Editing a minibinder against dihydrofolate reductase

The surface this binder covers is a cleft with beta strands along its floor and helices and loops around its rim. Aromatic and aliphatic side chains line much of it, with polar and acidic groups among them. It belongs to dihydrofolate reductase from Alphaproteobacteria.

The target sequence is: MIRGYIAQSTDGFVADRDGSVAFLTPFNDVDYGYDAFLGEIGTVVMGRATYDQILSFDVGWPYPDQRGIVVTSRPLDTRLGEVSAWSGPLPDLAAKLNAAGGGGDAWIVGGPRLQTAFIEAGLIDRLQLFVMPVLLGGGVPLFRSEGAPKSLALQDVRRFDKGVVGLGYRLP

The starting minibinder, 63 residues long, is: SVYLEKVEKLSESHRRVFERAKAVLLQELREAGETDPKRIAERVDELARKFIEYVAYHLGGLQ

All structures here are computed models, so every effect on binding is a prediction rather than a measurement.

The binder meets the target mainly through its second and third helices and its C-terminal tail. Each candidate makes one edit to the parent sequence, meaning the best design so far, and is compared with it. Edited positions always belong to the binder.

E to G at position 12 scores about level with the parent sequence. In the binder's second helix, this residue makes a backbone hydrogen bond to the target's D35 while holding its own negative charge near that aspartate. Glycine removes the charge and keeps the bond, so the repulsion may cost little. The edit is not kept.

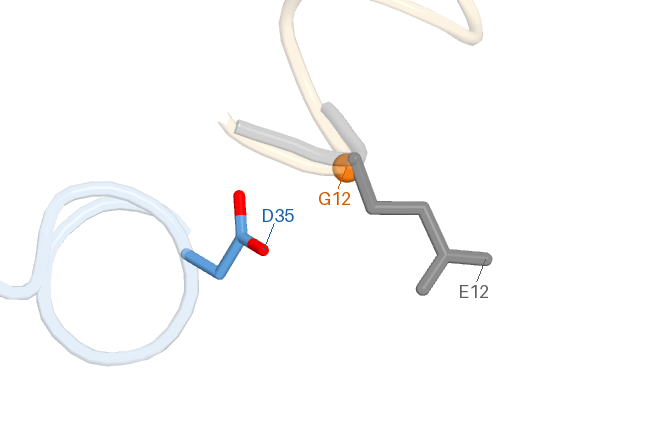
E to G at position 12 beside target D35, with the old side chain in gray, the new in orange and target residues in blue. Only one of the repeated predictions is pictured each time, with dashes for its possible hydrogen bonds; the text counts only contacts that most of the models share.

G to S at position 60 is predicted to be tolerated, with no gain. At the end of the third helix, glycine only grazes the target's I6, A7, V14, V21 and L24. Serine settles against target V21, while binder L62 stops packing against target T50, perhaps an even trade. Glycine stays.

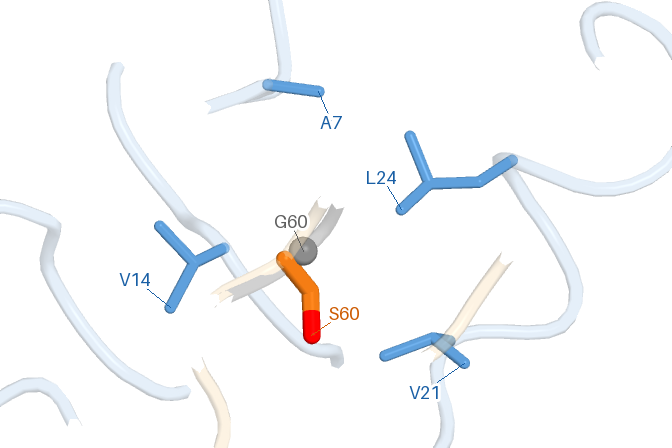
G to S at position 60, with target A7, V14, V21 and L24.

R to M at position 20 is expected to make little difference. Both long side chains reach from the second helix to the target's P64, which suggests that this contact needs no charge. Other contacts come and go without net benefit, and the parent sequence stands.

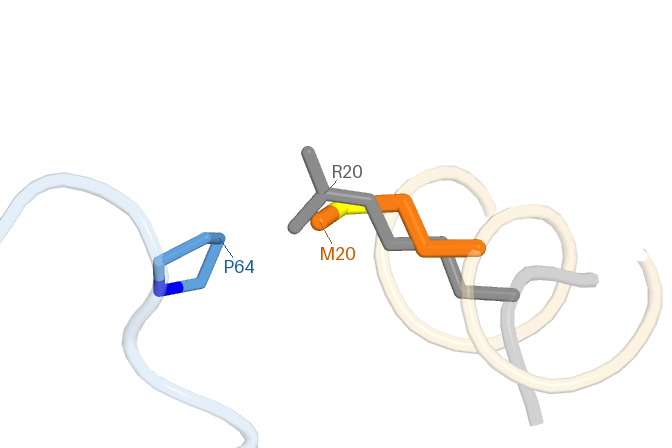
R to M at position 20, next to target P64.

With E to K at position 12, the candidate scores about the same as the parent sequence. A positive charge near the target's D35 might seem attractive, but lysine forms no salt bridge and simply retains the backbone hydrogen bond. The edit is set aside.

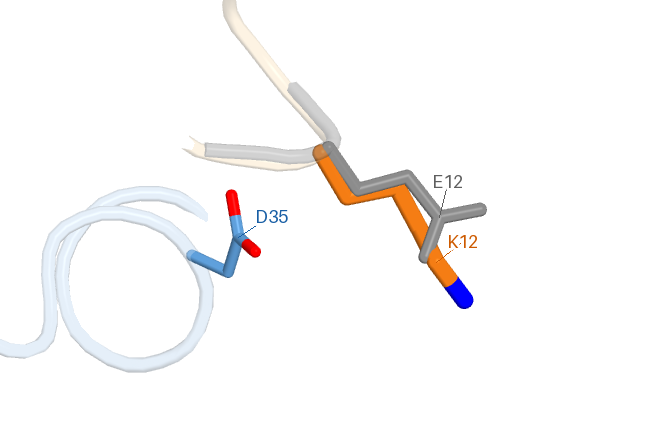
E to K at position 12, next to target D35.

L to G at position 62 scores above the parent sequence. In the binder's tail, leucine lies against the target's T50 and I54. Glycine gives up that packing but keeps the backbone hydrogen bond to T50. Meanwhile binder Y54 gains a hydrogen bond to target Y63, and binder L59 and Q63 come to rest on target A7 and A15, respectively. A smaller, more flexible residue may let its neighbors sit better in the cleft. The edit is carried forward.

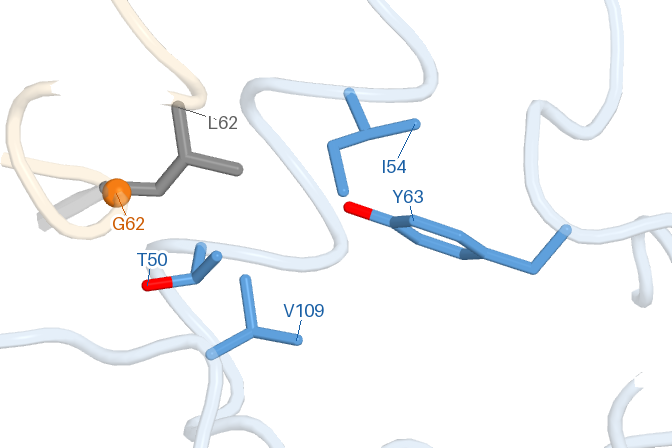
L to G at position 62, with target T50, I54, Y63 and V109.

H to F at position 14 is expected to hurt. Either ring leans from the second helix onto the target's Y34, but with phenylalanine, binder H58 loses its packing and hydrogen bond to Y34 and instead meets target I54 and P62. Binder Y54 also trades its bond to target Y63 for one to the target's backbone at G60. The larger, nonpolar ring seems to disturb this aromatic cluster, and histidine stays.

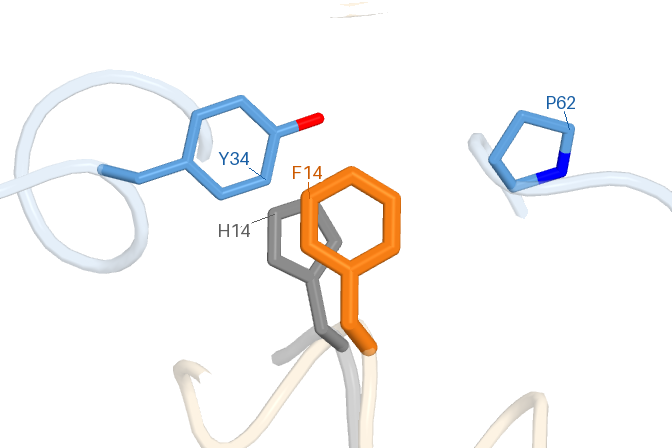
H to F at position 14, with target Y34 and P62.

E to S at position 12 is predicted to be neutral and is not adopted. The backbone bond to the target's D35 survives again. Elsewhere, binder R16 gains a salt bridge to target D65, while binder H58 loses its hydrogen bond to target Y34 and its packing against target Y63. The side chain at position 12 appears to matter little.

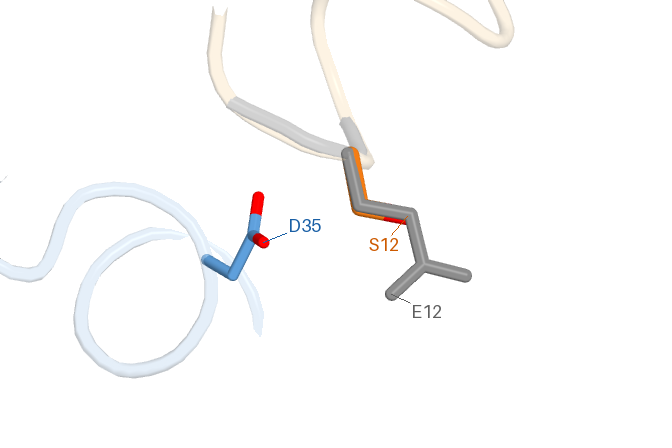
E to S at position 12, beside target D35.

F to M at position 51 is predicted to be advantageous. Both residues touch the target's V59 from the third helix, but with methionine, binder V17 reaches that valine too. A flexible chain may share this hydrophobic spot more easily than a rigid ring. The gain comes even though binder H58 loses its hydrogen bond to target Y34 and its packing against target Y63. Methionine joins G62 in the parent sequence.

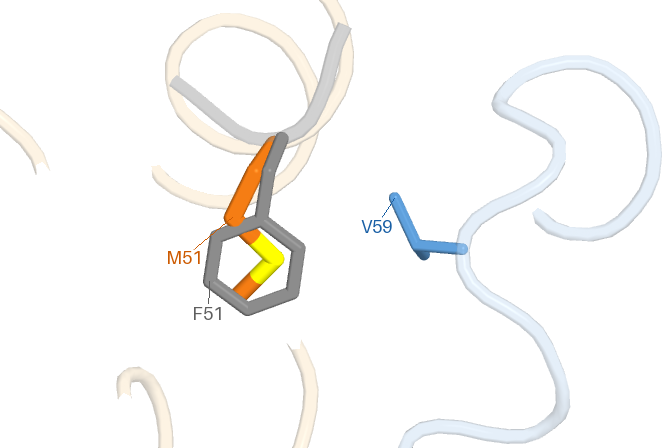
F to M at position 51, beside target V59.

K to E at position 9 scores on a par with the parent sequence. Lysine in the first helix only brushes the target's D29, and glutamate puts a like charge near it. Such a peripheral pairing is probably screened by water. Lysine remains.

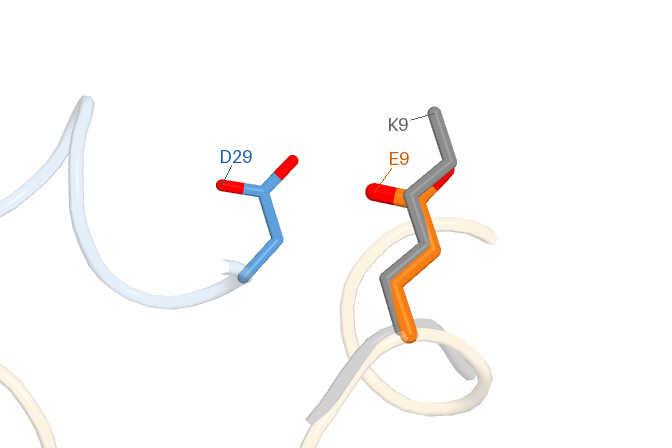
K to E at position 9, near target D29.

A to S at position 56 is expected neither to help nor to hurt. This third-helix residue exchanges a nonpolar contact with the target's L24 for hydrogen bonds to its T25 and N28. The new bonds may only repay the lost packing and the cost of stripping water from a hydroxyl. The parent sequence keeps alanine.

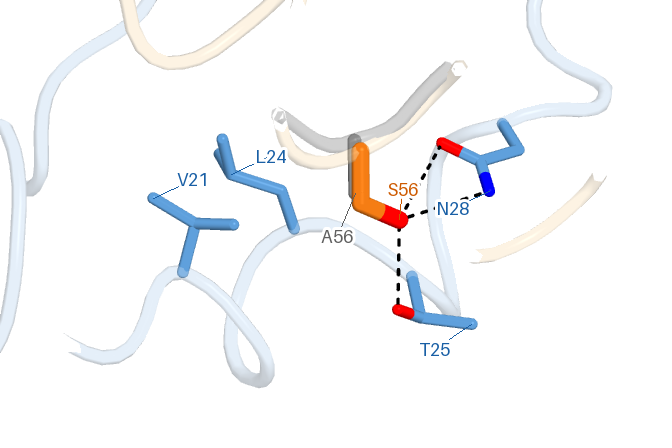
A to S at position 56, with target V21, L24, T25 and N28.

For K to H at position 9, the prediction is essentially unchanged. Histidine, like lysine, hardly reaches the target's D29, which fits a position at the margin of the interface. The edit is left behind.

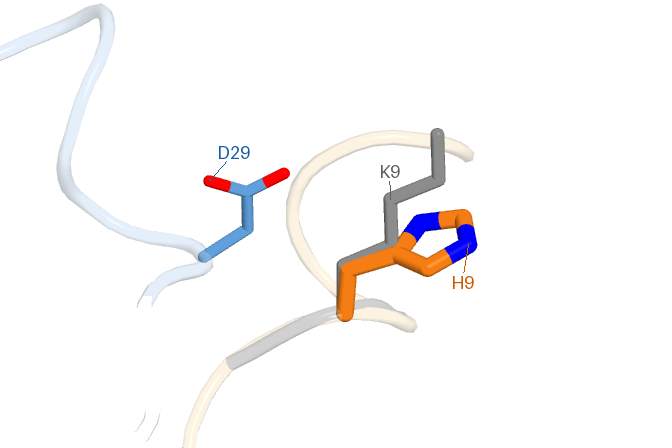
K to H at position 9, near target D29.

Y to N at position 57 scores below the parent sequence. Tyrosine extends from the third helix across the target's T50, Q53 and F57. Asparagine still touches the latter two, hydrogen bonds to target Q53 and reaches target V21, but leaves T50. The binder's tail also shifts, with its Q63 coming off target A15. The added polar bond apparently cannot replace a broad aromatic surface, so tyrosine stays.

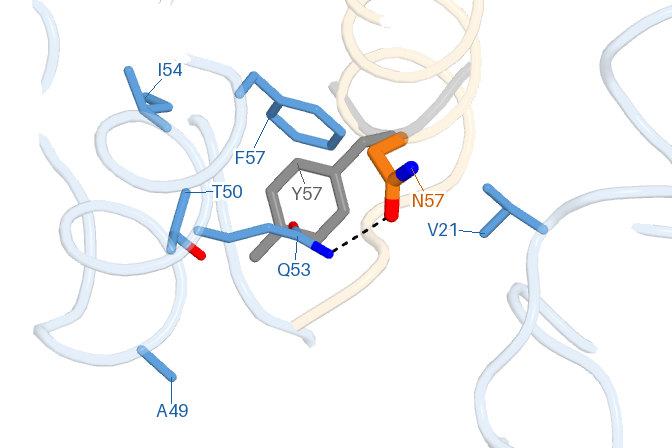
Y to N at position 57, with target V21, A49, T50, Q53, I54 and F57.

G to P at position 61 is predicted to be damaging. At the start of the tail, glycine skims the target's I6, its Q115 and the stretch from V109 to P112. Proline packs against target V14 and P112, but binder G62 loses its backbone bond to target T50 and binder Q63 leaves target A15. Proline's restricted backbone may force the tail into a less suitable path. The edit is dropped.

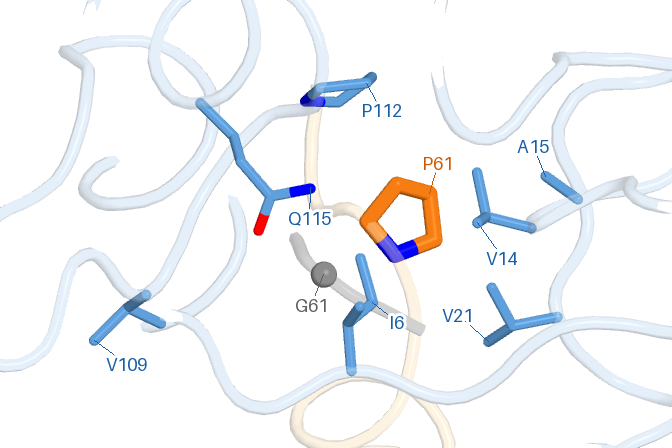
G to P at position 61, with target I6, V14, A15, V21, V109, P112 and Q115.

L to R at position 59 is predicted to be tolerated but no better. Near the end of the third helix, leucine rests on the target's A7 and Y32. Arginine preserves the backbone bond to A7, packs against target N28 and Y32, and hydrogen bonds to Y32 and the target's backbone at F27, N28 and V30. The cost of bringing a charge into the cleft may cancel these gains, and binder H58 also loses contact with target W107. Leucine is retained.

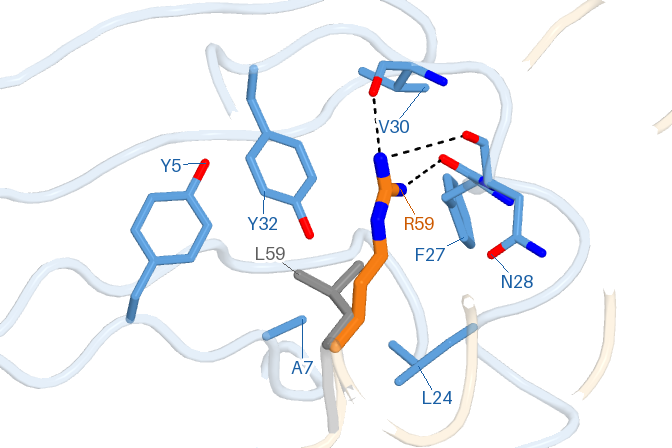
L to R at position 59, with target Y5, A7, L24, F27, N28, V30 and Y32.

V to Y at position 55 scores far below the parent sequence. Both side chains meet the target's N28, but with tyrosine, neighbors on the binder's third helix let go: I52 loses its backbone bond to target N28, Y54 its bond to target Y63, and A56 its contact with target L24. New hydrogen bonds elsewhere do not compensate. The ring is probably too bulky for this spot, and valine stays.

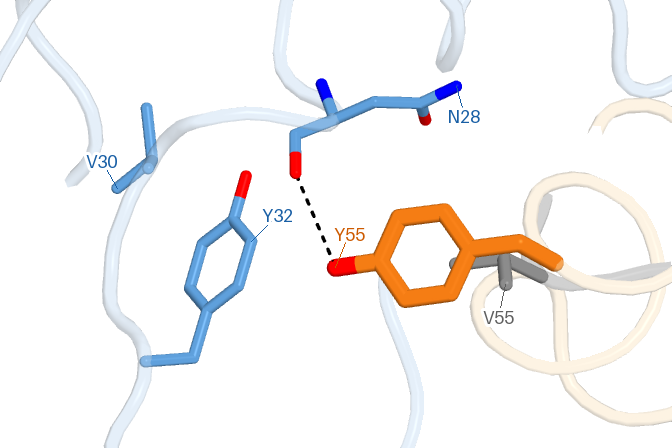
V to Y at position 55, with target N28, V30 and Y32.

H to R at position 14 is expected to hurt and is not kept. Arginine still lies against the target's Y34, and binder S11 gains a bond to target D35, but binder S13 and A56 lose their packing against target Y34 and L24, respectively. Since phenylalanine also fares worse here, histidine's compact, polar ring may be the better fit.

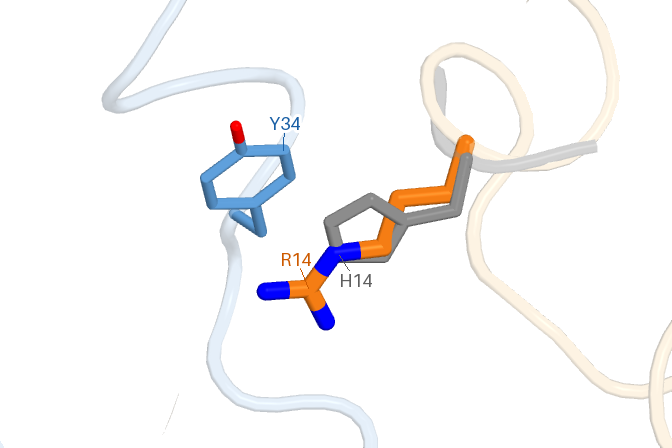
H to R at position 14, beside target Y34.

H to E at position 58 scores far above the parent sequence. In the parent, this third-helix histidine touches the target's Y34 and W107 without hydrogen bonding to either. Glutamate keeps those contacts, adds packing against target Y63 and hydrogen bonds to both tyrosines. Binder H14 also gains a bond to target Y34, and binder L59 reaches target L24, although binder A56 leaves that leucine and binder G62 loses its bond to target T50. A carboxylate is a good acceptor for tyrosine hydroxyls, which plausibly explains much of the gain. The edit is kept.

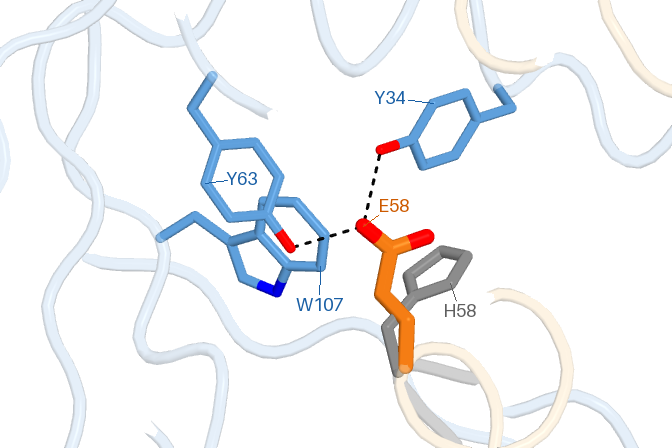
H to E at position 58, with target Y34, Y63 and W107.

The best design combines L to G at position 62, F to M at position 51 and H to E at position 58. It scores far above the starting design, and its interface is predicted with confidence.

Its sequence is: SVYLEKVEKLSESHRRVFERAKAVLLQELREAGETDPKRIAERVDELARKMIEYVAYELGGGQ

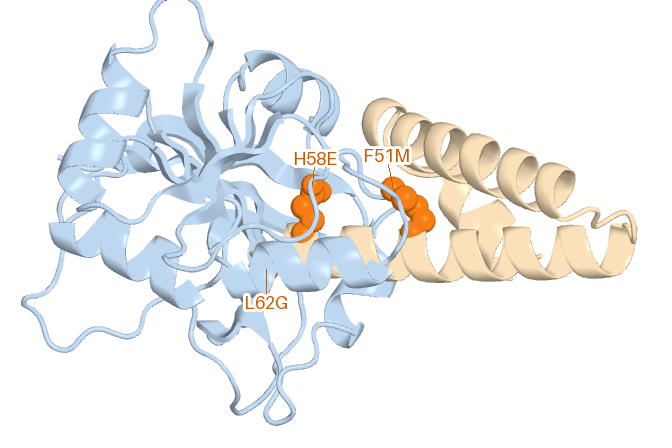
The whole final complex, with the target in pale blue, the binder in pale orange and the side chains that differ from the start as orange spheres.

Above all, the predictions favor a binder that offers the target's Y34 and Y63 well-placed hydrogen bond partners: glutamate at position 58, supported by histidine at 14 and tyrosine at 54. They also favor nonpolar cover for the target's F57, V59 and P62, supplied by the binder's tyrosines at 54 and 57, valine at 17 and a flexible methionine at 51. Position 55 does better with compact valine against target N28, position 59 pairs its backbone with target A7 as either leucine or arginine, and the tail prefers glycine at 61 and 62.

The models argue against a bulky ring at binder position 55, phenylalanine or arginine at 14, a short polar residue at 57 and proline at 61. Changing the charge at 9, 12 or 20 makes little predicted difference, as does adding hydrogen bonds at 56 or 59. On this surface, a new polar contact seems most useful when the packing around it is largely preserved.